A glutamate on a helix of the bacterial S23 ribosomal protein, our target, stands out at this site: the starting nanobody meets it with both loop backbone and framework side chains. Every structure and binding effect here is computed, and nothing has been measured.

Target sequence: MVIKSNSYRDLEVWRKAITLAKNIYELTDAFPKKEMFGLSSQLTRNGVSVASNIAEGQARNSRREFLYFLNISLGSLAEIETQITIAKEIGYLSDEIQNRLFLLTDELTGMIKGLMNHLKQNI

Starting nanobody: QLQLVESGGGLVQAGGSMRLSCAASGSISGSRMGWHRQAPGKQRELVAAIVLYMTLYDDSVKGRFTISRDNTKNTVYLQMNSLKVEDTAVYYCARATVVRTGGYDYWGQGTQVTVSS

Computed backbone of the complex, before any changes:
């Protein structure tokens, strides 16, 4: 019998990405209803993408593929930061909320880049 | 005109636990919520805040107090464990919208927490 590890579930970066997604969903609940299929949808889709691509990359059991999917997560983080900035500029959230969310996205970016650097040393 | 009503305060022995509730008259989705306290003769101080789902605690309560929210009930909680006599105060719930810069828009009338030795 082989006991299978759920190693992406043990990754702090994955747990932090889930936390970011949870905060994004809470934030978009405060947006005007007209954004349901606009900015709110784009933000939540990107929030899910960060965590999903970390998990998919790890599950494929290949350092090269993990790097590929981690890079997709970085792209999603950049889109999230842009969309939060747009939301702030059009009056949907304050500078304080933006700054607090950027603490999360900055931490995730650093964690992902650190992991990618580690993986690159072994290819 | 959002109204905030605190409940759950009272008398408790040191080392005990207590949960405060803050019921809002409307949606708190996206709101920044906070618990403040004011002991006799002292200034009101922040105890805990929750911004979306990101929490902040005063150093004196870290590891003992937990703030949480339930948007389906429009309620914010403060779970207080390992209570000390120094935690004796009137506890106030406060709310700010996601667009407010600094401070809070609305305050509850407070609930008394008394911790006896």
């Amino acid at each position: 019998m082989v006991i299978k590890s759920n190693s992406y579930r043990d990754l702090e970066v994955w747990r932090k990405a889930i936390t970011l997604a949870k905060n994004i969903y809470e934030l978009t609940d405060a947006f005007p209803k007209k954004e349901m299929f606009g900015l709110s949808s784009q933000l939540t889709r990107n929030g899910v993408s960060v965590a999903s691509n970390i998990a998919e990359g790890q599950a494929r059991n290949s350092r090269r593929e993990f790097l590929y999917f981690l890079n997709i997560s970085l792209g999603s983080l950049a889109e999230i930061e842009t969309q939060i900035t747009i939301a702030k500029e059009i009056g949907y959230l304050s500078d304080e909320i933006q700054n607090r969310l950027f603490l999360l996205t900055d931490e995730l970016t650093g964690m992902i880049k650190g992991l990618m650097n580690h993986l690159k040393q072994n290819i | 005109q959002l109204q905030l009503v605190e409940s759950g305060g009272g008398l408790v022995q040191a080392g005990g636990s207590m949960r405060l509730s803050c019921a809002a008259s409307g949606s708190i989705s996206g709101s920044r919520m906070g618990w403040h306290r004011q002991a006799p003769g002292k200034q009101r101080e922040l105890v805990a805040a929750i911004v979306l789902y990101m929490t902040l605690y005063d150093d004196s309560v870290k590891g003992r107090f937990t703030i949480s929210r339930d948007n389906t009930k429009n309620t914010v909680y403060l779970q207080m464990n390992s209570l000390k006599v120094e935690d004796t105060a009137v506890y106030y719930c406060a709310r700010a919208t996601v667009v407010r810069t600094g401070g809070y828009d609305y305050w509850g009338q407070g609930t008394q927490v008394t911790v006896s030795s």

Numbering runs sequentially along each chain, without an antibody scheme. The glutamate is target E26, which forms a salt bridge with binder R69 and hydrogen bonds with binder N71 and the G30 backbone.

Problem: What happens when S29→G removes a side chain from the binder's CDR1?

Solution: The variant is predicted to bind more weakly. Serine only grazes target E26, D29 and A30, yet glycine yields no reliable pose, perhaps because it loosens the loop. Serine stays.

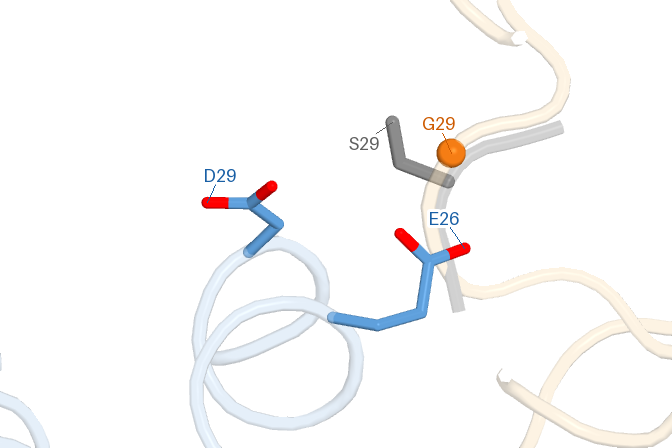
S29→G, with the old side chain in gray, the new residue in orange and target E26 and D29 in blue. In every panel, a dashed line is a polar contact in that particular model; the discussion ignores those that don't recur across predictions.

Problem: How does L52→Y, in CDR2, compare with the start?

Solution: It is predicted to weaken binding greatly. Leucine nestles against target N23, E26, L27 and L101, whereas the tyrosine variant cannot be placed with confidence. The ring may be too bulky for this partly nonpolar spot.

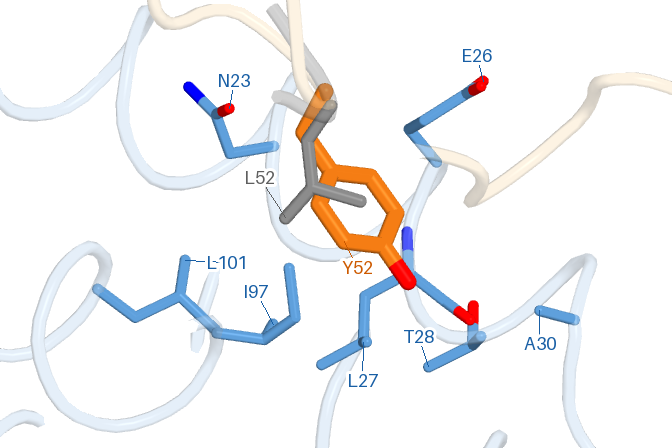
L52→Y laid onto the earlier pose, with target residues including N23, E26, L27 and L101.

Problem: What does a negative charge do in CDR2, through L56→D?

Solution: This design is predicted to bind more tightly. Leucine hardly reaches target R100, while aspartate forms a salt bridge with it. The charge pairing seems to outweigh binder V51's lost contact with that arginine, and this becomes the best design so far.

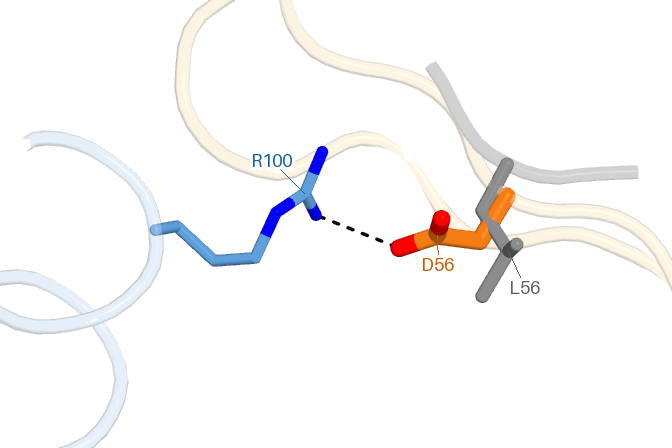
L56→D beside target R100.

Problem: With D56 carried forward, what follows from G30→R in CDR1?

Solution: Much weaker binding is predicted. Arginine lies against target D29 and A30, but glycine's backbone hydrogen bond to target E26 disappears. Contacts shift elsewhere too, and binder D56 loses its salt bridge, suggesting that making room for the side chain displaces the nanobody.

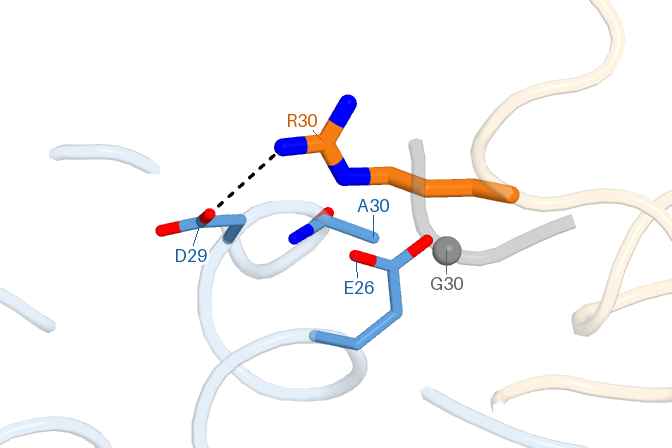
G30→R with target E26, D29 and A30.

Problem: And an uncharged ring at the same place, G30→Y?

Solution: This is also predicted to weaken binding greatly. Where glycine bonds to target E26, tyrosine leaves the pose uncertain. Both replacements suggest that the backbone sits too close to the helix for a large side chain, so glycine stays.

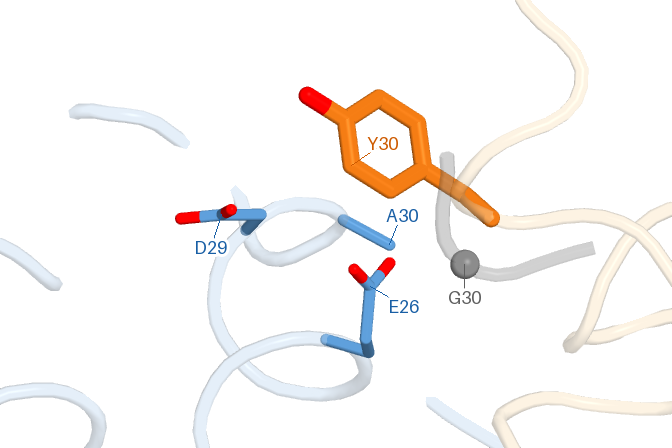
G30→Y with target E26, D29 and A30.

Problem: What does tyrosine do nearby in CDR1, as I28→Y?

Solution: Predicted binding is about the same. Either residue merely brushes target E26, so the position probably contributes little. Binder Y53 and R69 gain some packing while V98 loses some, and the replacement is not kept.

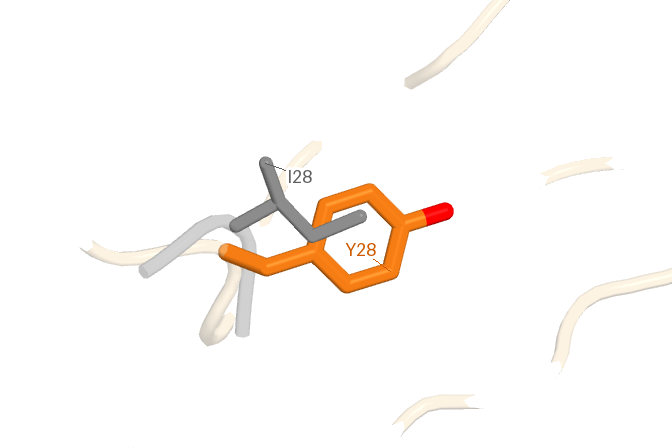
I28→Y, with no target residue near enough to be drawn.

Problem: How does the design respond to R32→H in CDR1?

Solution: It is predicted to bind more weakly. Arginine rests against target E96 and forms a salt bridge with it; histidine, shorter and mostly neutral, scarcely makes contact. New packing by binder V51 and V98 apparently cannot offset this and other lost contacts.

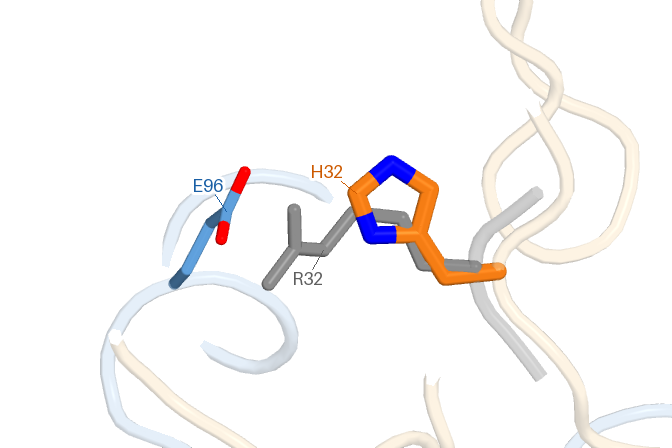
R32→H beside target E96.

Problem: What if CDR2 takes a polar amide, L52→N?

Solution: A large weakening of binding is predicted. Leucine's contacts with target N23, E26, L27 and L101 give way to an unresolved pose. Taken with the tyrosine step, this suggests that the position needs both moderate size and nonpolar character.

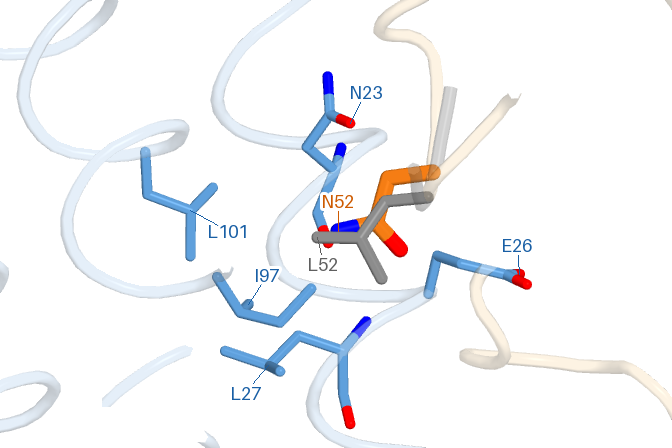
L52→N laid onto the earlier pose, with target N23, E26, L27, I97 and L101.

Problem: Turning to CDR3, what comes of V99→M?

Solution: Predicted binding is essentially unchanged. Methionine leans on target Y92 as valine does, while neighbouring binder V98 trades target A30 for L27 and I97. The longer side chain finds no new partner and is not carried forward.

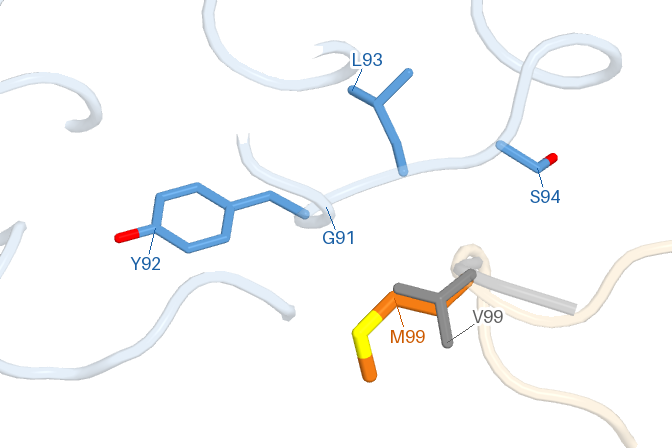
V99→M with target G91, Y92, L93 and S94.

Problem: What about a positive charge there, V99→R?

Solution: The replacement is predicted to strengthen binding, and it joins D56 in the best design so far. Arginine, like valine, lies against target Y92. Binder V98 exchanges target A30 for I97, binder L52 leaves target N23, and binder R32 loses its salt bridge to target E96. These contacts do not explain the gain.

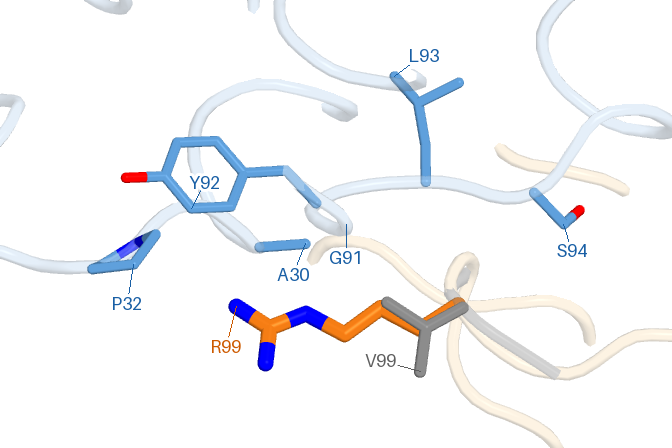
V99→R with target A30, P32 and G91 through S94.

Problem: In this new background, what does reversing a CDR1 charge with R32→E do?

Solution: The variant is predicted to bind far more weakly. Arginine now sits against target I97, whereas glutamate finds no lasting partner. Binder V98 also loses a hydrogen bond to target S94, and binder R99 leaves target Y92. Repulsion from target E96 is a plausible cause.

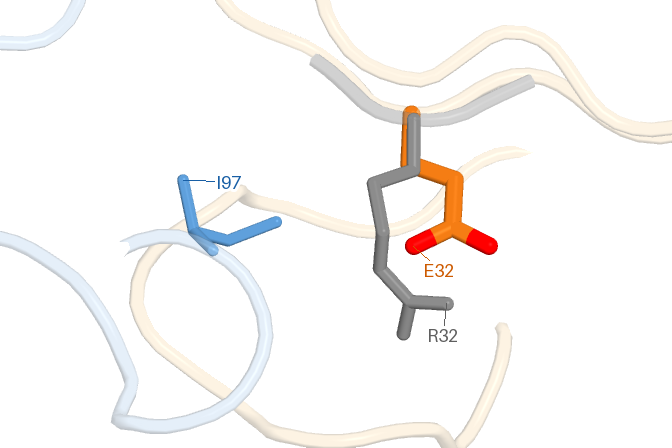
R32→E near target I97.

Problem: How does a small polar residue fare in CDR2, with M54→S?

Solution: It is predicted to weaken binding sharply. Methionine spans target N23, R100, L101 and L104, while serine only skims R100. The binder gains contacts elsewhere, including a restored R32 salt bridge, but uncovering the target's leucines probably costs more.

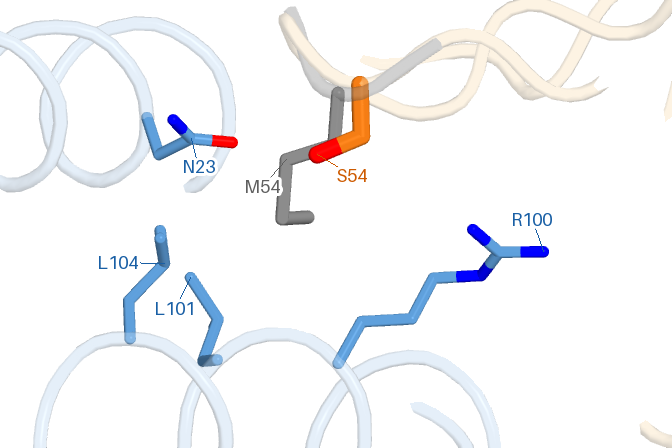
M54→S with target N23, R100, L101 and L104.

Problem: What is the effect of an extra carbon in CDR3, V98→L?

Solution: The nanobody is predicted to bind more tightly, making this the best design so far. Valine touches target L27 and I97; leucine contacts A30, L93 and I97 while preserving the backbone hydrogen bonds to target S94. Its longer reach likely fills this nonpolar patch better.

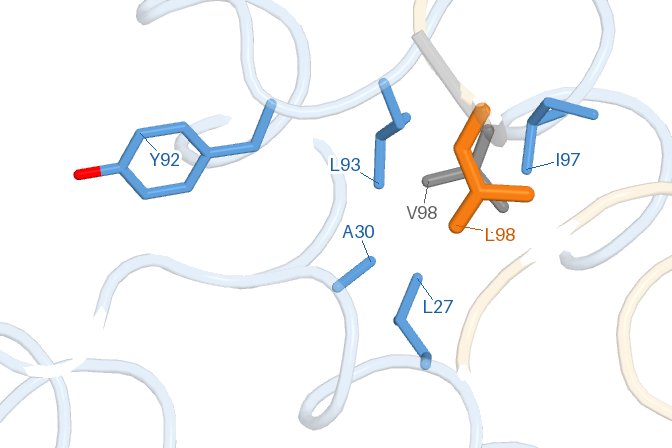
V98→L among target L27, A30, Y92, L93 and I97.

Problem: How does the isomer compare, in L98→I?

Solution: Isoleucine is predicted to weaken binding, so leucine stays. Both contact target A30, L93 and I97 and bond to S94, so their partners do not explain the difference. Branching nearer the backbone, as valine also does, may fit less well. Elsewhere, binder S29 leaves target D29 and binder Y53 gains packing against target N23.

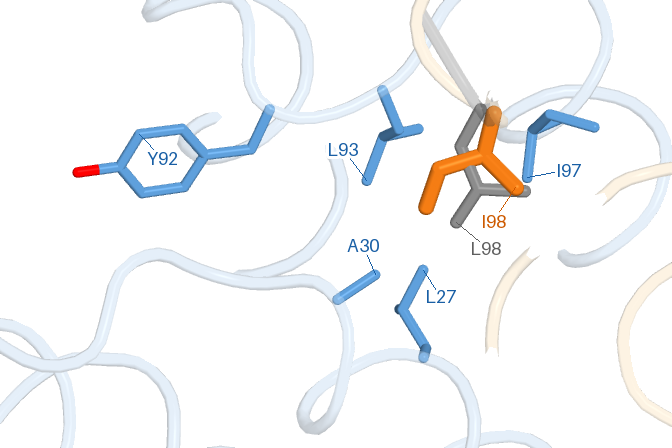
L98→I among target L27, A30, Y92, L93 and I97.

Problem: Further along CDR3, what does T101→N change?

Solution: Binding is predicted to stay roughly level. Threonine sits at the fringe of target S94 and E96; asparagine hydrogen-bonds to S94 and the E96 backbone and rests against E96. These bonds may only repay those given up with water, and threonine is retained.

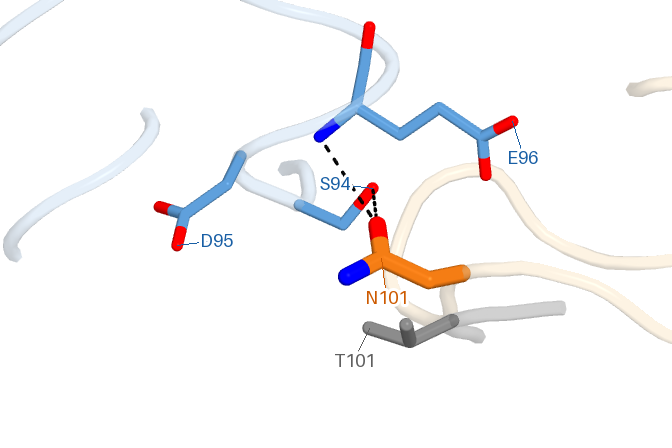
T101→N with target S94, D95 and E96.

Problem: With L98 and R99 in the binder, how does G30→R fare in CDR1?

Solution: It is again predicted to weaken binding greatly. Glycine offers its backbone to target E26, while the arginine variant this time has no dependable pose. The CDR3 replacements apparently create no room here.

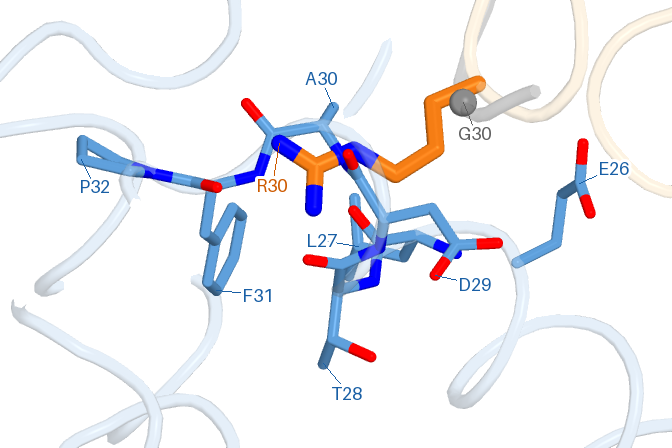
G30→R laid onto the earlier pose, with target E26 through P32.

The best design overall combines L56→D, V98→L and V99→R. It is predicted to bind far more tightly than the start, with a confidently modelled interface.

Its sequence: QLQLVESGGGLVQAGGSMRLSCAASGSISGSRMGWHRQAPGKQRELVAAIVLYMTDYDDSVKGRFTISRDNTKNTVYLQMNSLKVEDTAVYYCARATLRRTGGYDYWGQGTQVTVSS

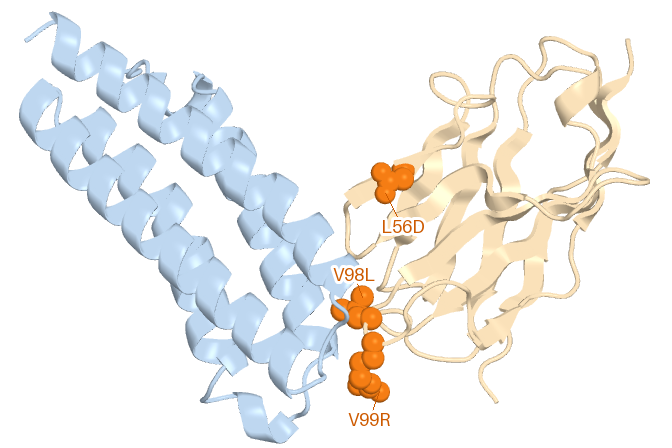
The whole final complex, with the target in pale blue, the binder in pale orange and the side chains that differ from the start as orange spheres.

What, then, does this target want? The predictions favor surrounding target E26 with binder R69, N71 and a glycine at 30, with binder Y53 lying against target K22 and E26. They favor well-fitted nonpolar side chains on the helices: binder L52 against target L27, binder M54 across target L101 and L104, and binder L98 among target A30, L93 and I97, its backbone bonded to target S94.

Among charges, they favor aspartate at binder 56 to pair with target R100, and arginine at binder 32 and 99, although the reason at 99 remains unclear. In the binder, they argue against large residues at 30, glycine at 29, tyrosine or asparagine at 52, serine at 54, histidine or glutamate at 32, and branching next to the backbone at 98. Extra hydrogen bonds at the rim, as at binder 101, need not improve predicted binding.